Q: A tyrosine on a target loop meets both helices of this small binder. The target is a DUF5004 domain-containing protein from Sphingobacterium.

Target sequence: MLKKLLVIGFCISLMSCNDDSVVNPLDVKQTVASELKNTVWTPTYAASNESGTHVREDVSKAYFSKVKFVDDVVELTARSGGVVRYGYDITNADNATSIPDPLQITVKTNYANLIFTVPRNYSDMEMYLKIKEDAPLFYEARYQK

Starting binder: SEIAKVIKKYNKKIKKLEIKIKKVKKEMKEVKKKIKKSKDEEEKEELEEEYEELEKEAYKLIFKGFATEAQMMQEVDELKQKEKEQQQ

The predicted pose of the binder on its target:
């Protein structure tokens, strides 16, 4: 009982005091989400993993024709025209004191994880598929604003 | 309702795909264990080829799952728009 009251008051005081130059993880995620908000990304090429290397293929082979960040979700437009929506997390910012470069954005689905890597200047975005926790990343496509 | 029937139809397809994906992921895990335990380079090469084929099948099924969900949402959105127009 006593621990909960003391922790709340003490943590608030400590959180406010020392770090004009240090960005905490919540601020990093909120900053990145604000910068991603309303951005629309279209594929520049798809990839295939023939013989263990990335081979550039025509953009028509990218599974999603559009990626849009809308508030706390990412919208993925399938080539058939329908849109699926998932929550996302900036997974390399969980313990960050500065905005990571590149950003790693994870979308968990019932099928697999989608991993987006985005340089800090937002010059491009690469999407990877991770089938299971111990599987290597499968590079699927590259996107641009 | 008509929307509920569409969702039920696509949810059946999605559940079947999820089961297939889980099965392929399980097979991939088992093959990976065999690769780690193998001391025979020819056996390892055969197992790695099997793993690659399972991986290709998993990607096909996963993106079919995404496509199926997208198709469901498109049909639901079309029905919602039709109902809105009929209420005016």

What can we learn about the fit?

A: Structures and outcomes here are computed, not measured: each binding change reflects a model's assessment of the predicted interface. That tyrosine is the target's Tyr111. Each step alters the binder and is compared with the reference, the best design so far.

Q: What does isoleucine in place of Lys25 do? This first-helix lysine hydrogen-bonds to the backbone of target Tyr111 and Ile131.

A: The modelled interface deteriorates. Isoleucine only grazes Ile131, and losing the lysine's reach and hydrogen bonds may matter in this setting.

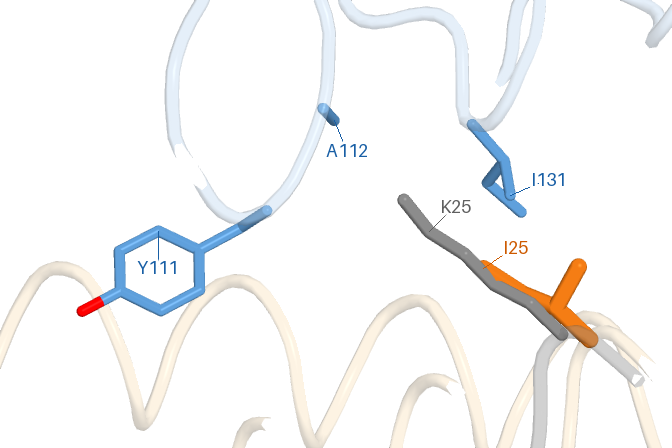
Isoleucine in place of Lys25 near target Tyr111 and Ile131, with the old side chain gray, the new orange and the target blue. Each close-up shows one of several predicted models, with close polar atoms joined by dashes; the text goes by what most predictions agree on, which may be fewer bonds.

Q: And glutamate in place of Ala70, which rests against target Gly82 from the second helix?

A: It is disfavored by the calculation. Glutamate gains hydrogen bonds to target Tyr63 and Ser80, but partly burying its charge may cost more than they return.

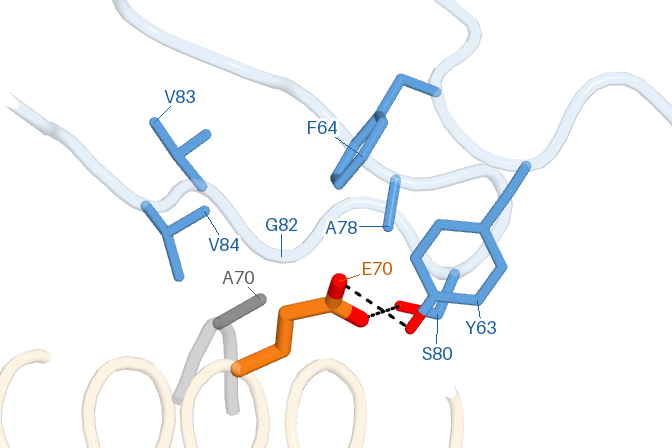
Glutamate in place of Ala70, with target Tyr63, Ser80 and Gly82.

Q: What about arginine in place of Phe66 and leucine in place of Ala70? Phe66 sits among target Phe64, Tyr86, Thr109, Tyr111 and Leu114.

A: A large predicted loss follows, with no reliable placement of the binder. A charge in that hydrophobic pocket is a plausible cause, though leucine may contribute.

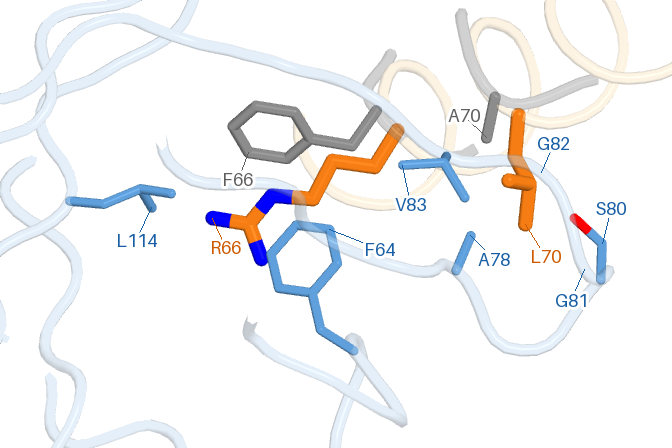
Arginine in place of Phe66 and leucine in place of Ala70, overlaid on the earlier pose near target Phe64, Gly82 and Leu114.

Q: Take threonine in place of Ile21, phenylalanine in place of Lys25 and arginine in place of Lys29. Ile21 leans on target Tyr111, and Lys29 brushes target Lys132.

A: Together they are predicted to weaken binding. Arginine forms a salt bridge with target Glu133, and phenylalanine meets Ile131 and Glu133. That apparently cannot offset losing position 21's packing and Lys25's hydrogen bonds.

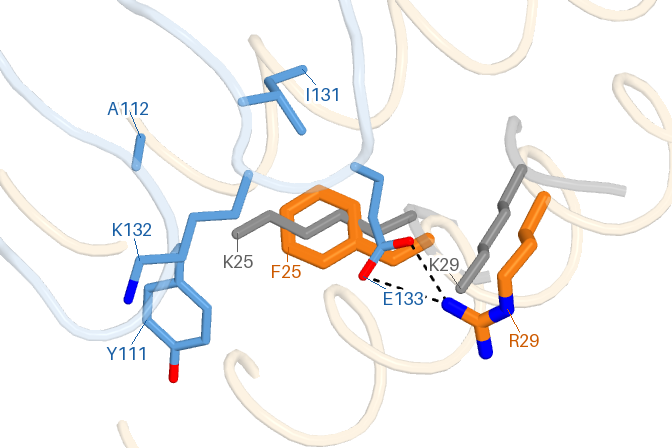
Phenylalanine in place of Lys25 and arginine in place of Lys29, with target Ile131 and Glu133.

Q: How about arginine in place of Lys25, valine in place of pocket-filling Phe66, and alanine in place of Met73, which skims target Val83?

A: The modelled interface comes out about even, so the reference stays. Arginine keeps the bond to Tyr111, and valine retains most pocket contacts. The binder shifts, and its Phe63 picks up target Leu114, perhaps compensating.

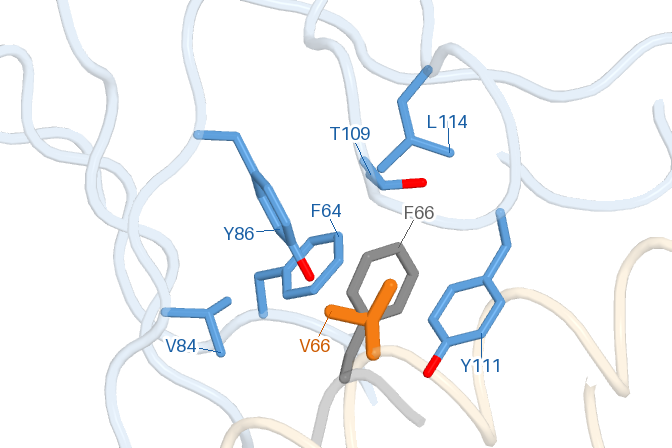
Valine in place of Phe66, with target Phe64, Tyr86 and Leu114.

Q: Suppose we put phenylalanine in place of Glu18 and glutamine in place of Met28? Glu18 hydrogen-bonds to target Asn110 and lies against Tyr111; Met28 contacts target Ile131 and Lys132.

A: The pair is computed to be strongly unfavorable. Both new residues make only glancing contact, and binder Lys32 approaches the like-charged Lys132. The first helix seems to lose its hold.

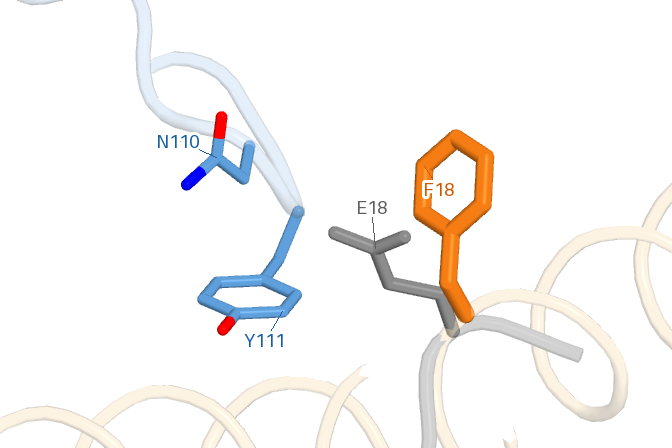
Phenylalanine in place of Glu18, with target Asn110 and Tyr111.

Q: What of aspartate in place of Tyr59, which lies against target Leu129, Ile131 and Phe138?

A: The modelled interface deteriorates sharply, leaving no dependable arrangement. This hydrophobic patch probably rejects a short, charged side chain.

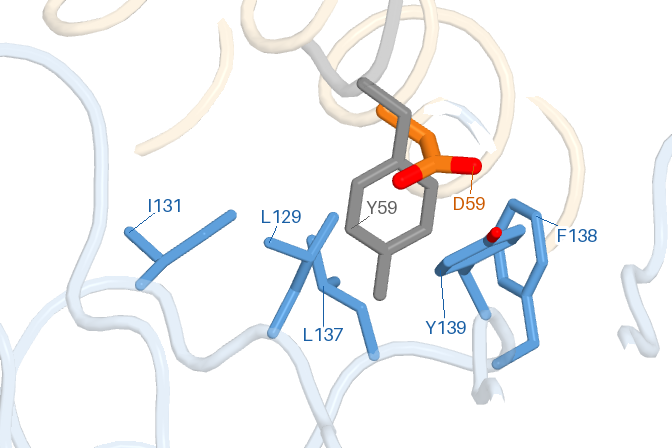
Aspartate in place of Tyr59, with target Leu129, Ile131 and Phe138.

Q: Consider leucine in place of Lys25, aspartate in place of Tyr51 and tyrosine in place of Ala70. Tyr51 lightly touches target Lys132 and Ala135.

A: The calculation heavily disfavors them and cannot place the binder confidently. Tyrosine might crowd target Gly82, but no single substitution can be blamed.

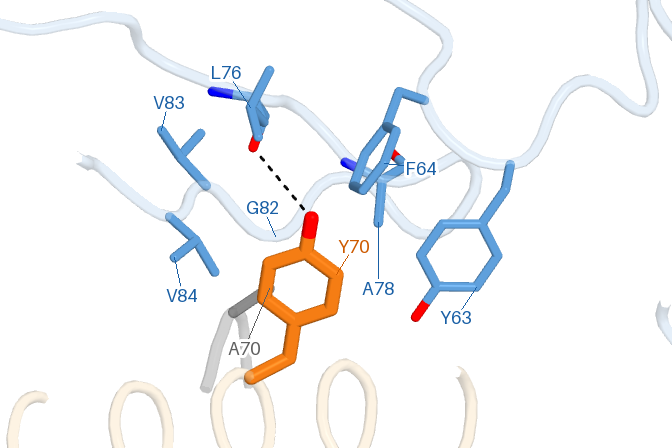
Tyrosine in place of Ala70, with target Tyr63, Ala78 and Gly82.

Q: And isoleucine in place of Tyr59, alanine in place of Gly65 and serine in place of Ala70? Gly65 hardly reaches target Tyr111.

A: Predicted binding is essentially unchanged, and none is kept. Isoleucine covers the tyrosine's patch, alanine meets Tyr111, and serine stays against Gly82. Position 59 apparently needs no aromatic ring.

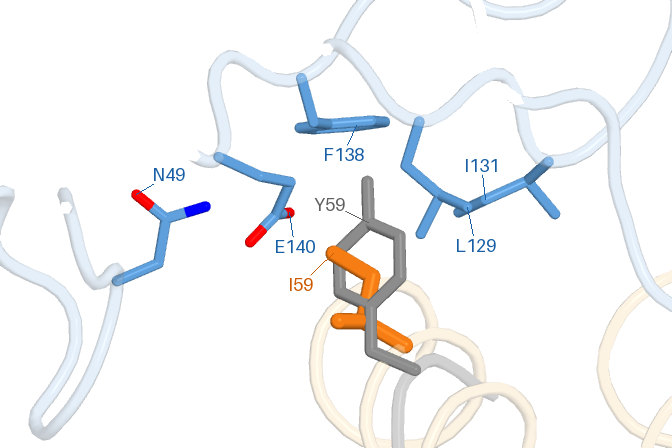
Isoleucine in place of Tyr59, with target Leu129, Ile131 and Phe138.

Q: What happens with threonine in place of Glu55 and alanine in place of Ile62? Glu55 brushes target Ile131 and Pro136; Ile62 contacts target Tyr111, Ala112, Leu129 and Ile131.

A: There is a large predicted gain, and this becomes the reference. Threonine settles on Pro136, alanine retains Tyr111, and binder Tyr59 gains hydrogen bonds to the backbone of Leu129, Ile131 and Pro136. Smaller side chains may let the helix seat better, though their contributions cannot be separated.

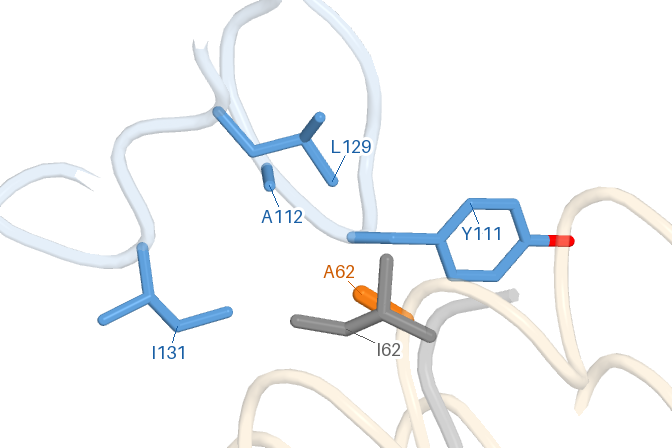
Alanine in place of Ile62, with target Tyr111, Leu129 and Ile131.

Q: How does arginine in place of Tyr51 fare? The tyrosine now skims target Lys132, Asp134, Ala135 and Pro136.

A: It is computed to be unfavorable, although arginine and binder Lys32 both form salt bridges with Asp134. Binder Met28 leaves Lys132 and Tyr59 loses its bond to Ile131, so exposed ion pairs may not repay the disturbance.

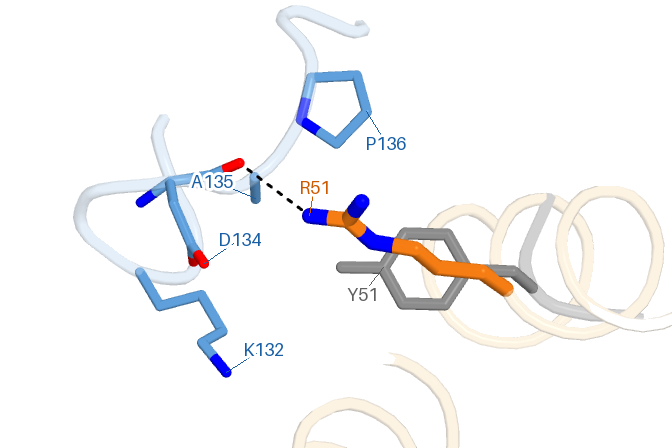
Arginine in place of Tyr51, with target Lys132, Asp134 and Pro136.

Q: And isoleucine in place of Glu69, which hydrogen-bonds to target Tyr86 and Tyr111?

A: That is predicted to weaken binding. Isoleucine contacts target Val84 but cannot accept hydrogen bonds from the tyrosine hydroxyls, the likely cost. Binder Phe66 also loses Tyr86.

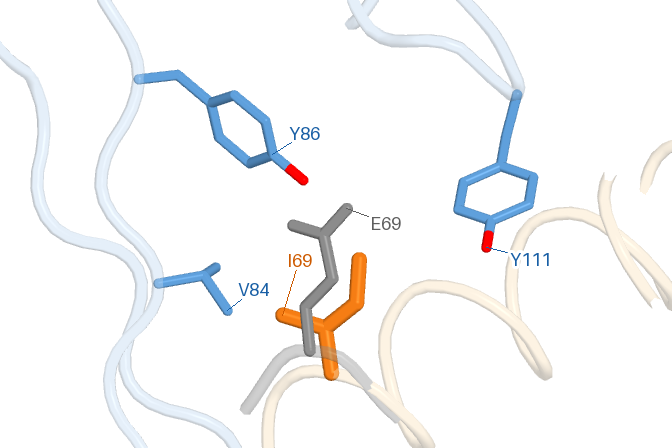
Isoleucine in place of Glu69, with target Val84, Tyr86 and Tyr111.

Q: What about phenylalanine in place of Ile21, now against target Tyr111 and Ile131, with leucine in place of Phe66 in the pocket?

A: The predicted loss is large. Phenylalanine keeps its partners, but leucine loses target Tyr111 and Leu114, and binder Glu18 releases Asn110. Since valine was tolerated at 66 in another combination, added bulk at 21 may share responsibility.

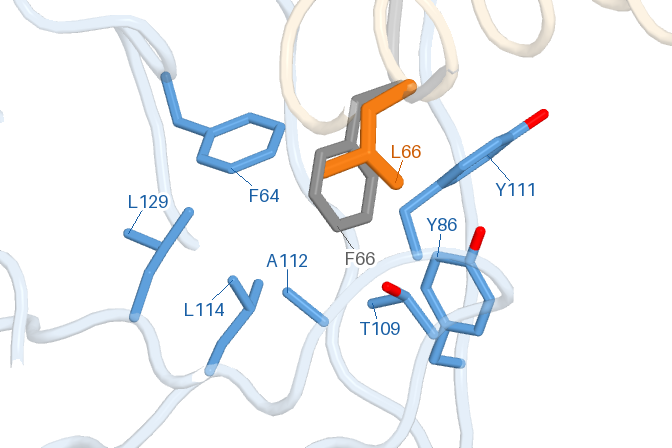
Leucine in place of Phe66, with target Phe64, Tyr111 and Leu114.

Q: Take methionine in place of Ala67, which has no consistent target contact.

A: The modelled interface improves, and methionine joins the reference. It reaches target Tyr63, Phe64 and Ala78, probably covering hydrophobic surface that alanine left open. Binder Ile14 also meets Tyr111.

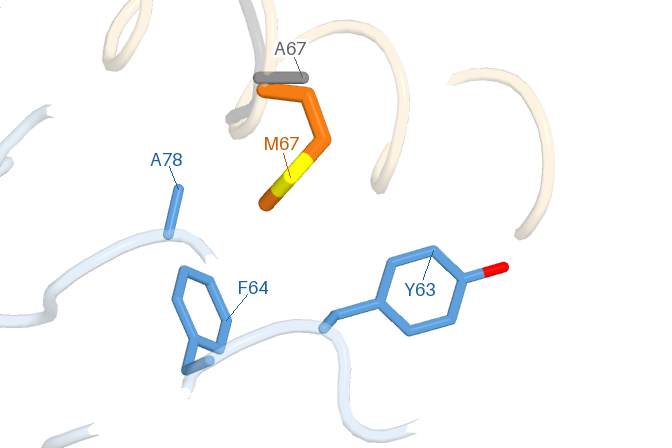
Methionine in place of Ala67, with target Tyr63, Phe64 and Ala78.

Q: How about valine in place of Lys25, lysine in place of Glu41 and lysine in place of Gln74? Lys25 bonds to target Ile131's backbone, Glu41 has no regular partner, and Gln74 touches target Gly81.

A: The calculation finds little difference, so the reference stands. Valine grazes target Lys132 and Glu133, Lys41 stays unengaged, and Lys74 bonds to target Ser80's backbone. Gains elsewhere may make Lys25's bond dispensable here.

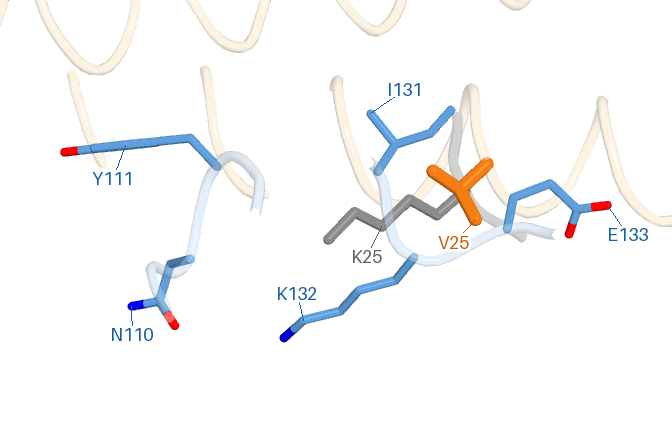
Valine in place of Lys25, with target Ile131, Lys132 and Glu133.

Q: And arginine in place of Lys56, threonine in place of Tyr59 and asparagine in place of Met73? Lys56 lacks a stable partner, Tyr59 has its backbone bonds and hydrophobic patch, and Met73 rests on target Val83.

A: The set is favored by the calculation and carried forward. Arginine bonds to target Asn49's backbone and lies along Glu50, Gly52 and Phe138. Threonine contacts Glu50 and Leu129, while asparagine bonds to Val83's backbone. Together these seem to outweigh the tyrosine's lost bonds.

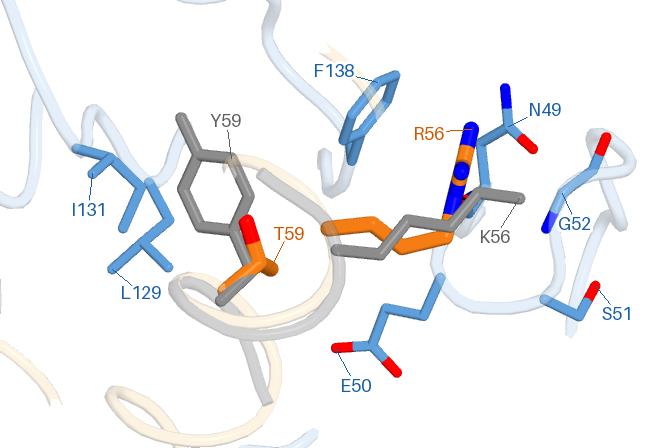
Threonine in place of Tyr59 and arginine in place of Lys56, with target Asn49, Glu50, Leu129 and Phe138.

Q: Which design is best overall?

A: This last one, with a confidently modelled interface and a large predicted gain over the start. Its new residues are Thr55, Arg56, Thr59, Ala62, Met67 and Asn73.

Final binder: SEIAKVIKKYNKKIKKLEIKIKKVKKEMKEVKKKIKKSKDEEEKEELEEEYEELTREATKLAFKGFMTEAQMNQEVDELKQKEKEQQQ

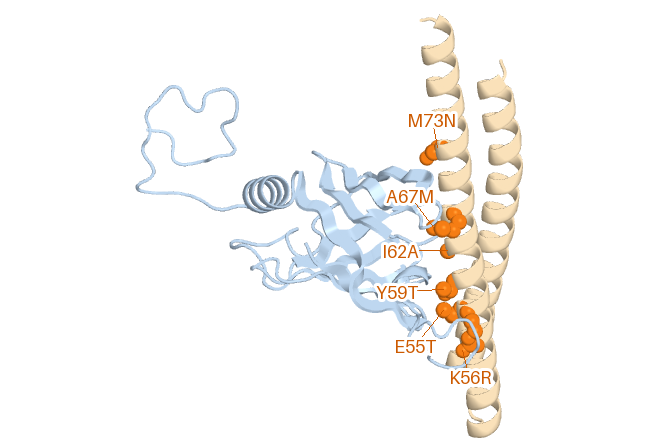
The final complex, target pale blue and binder pale orange, with changed side chains as orange spheres.

Q: What does this target want from a binder?

A: The predictions favor hydrophobic Phe66 and Met67 around target Phe64, and a hydrogen-bond acceptor, Glu69, facing target Tyr86 and Tyr111. The binder's first helix supports Tyr111 with Glu18 and Ile21, and Ile131 with Lys25 and Met28.

They also favor small binder residues at 55 and 62 as a pair, and Arg56, Thr59 and Asn73 as a set. Position 70 appears best kept small. They disfavor negative charge at 59 or 70, probably positive charge at 66, and trading established contacts for exposed salt bridges.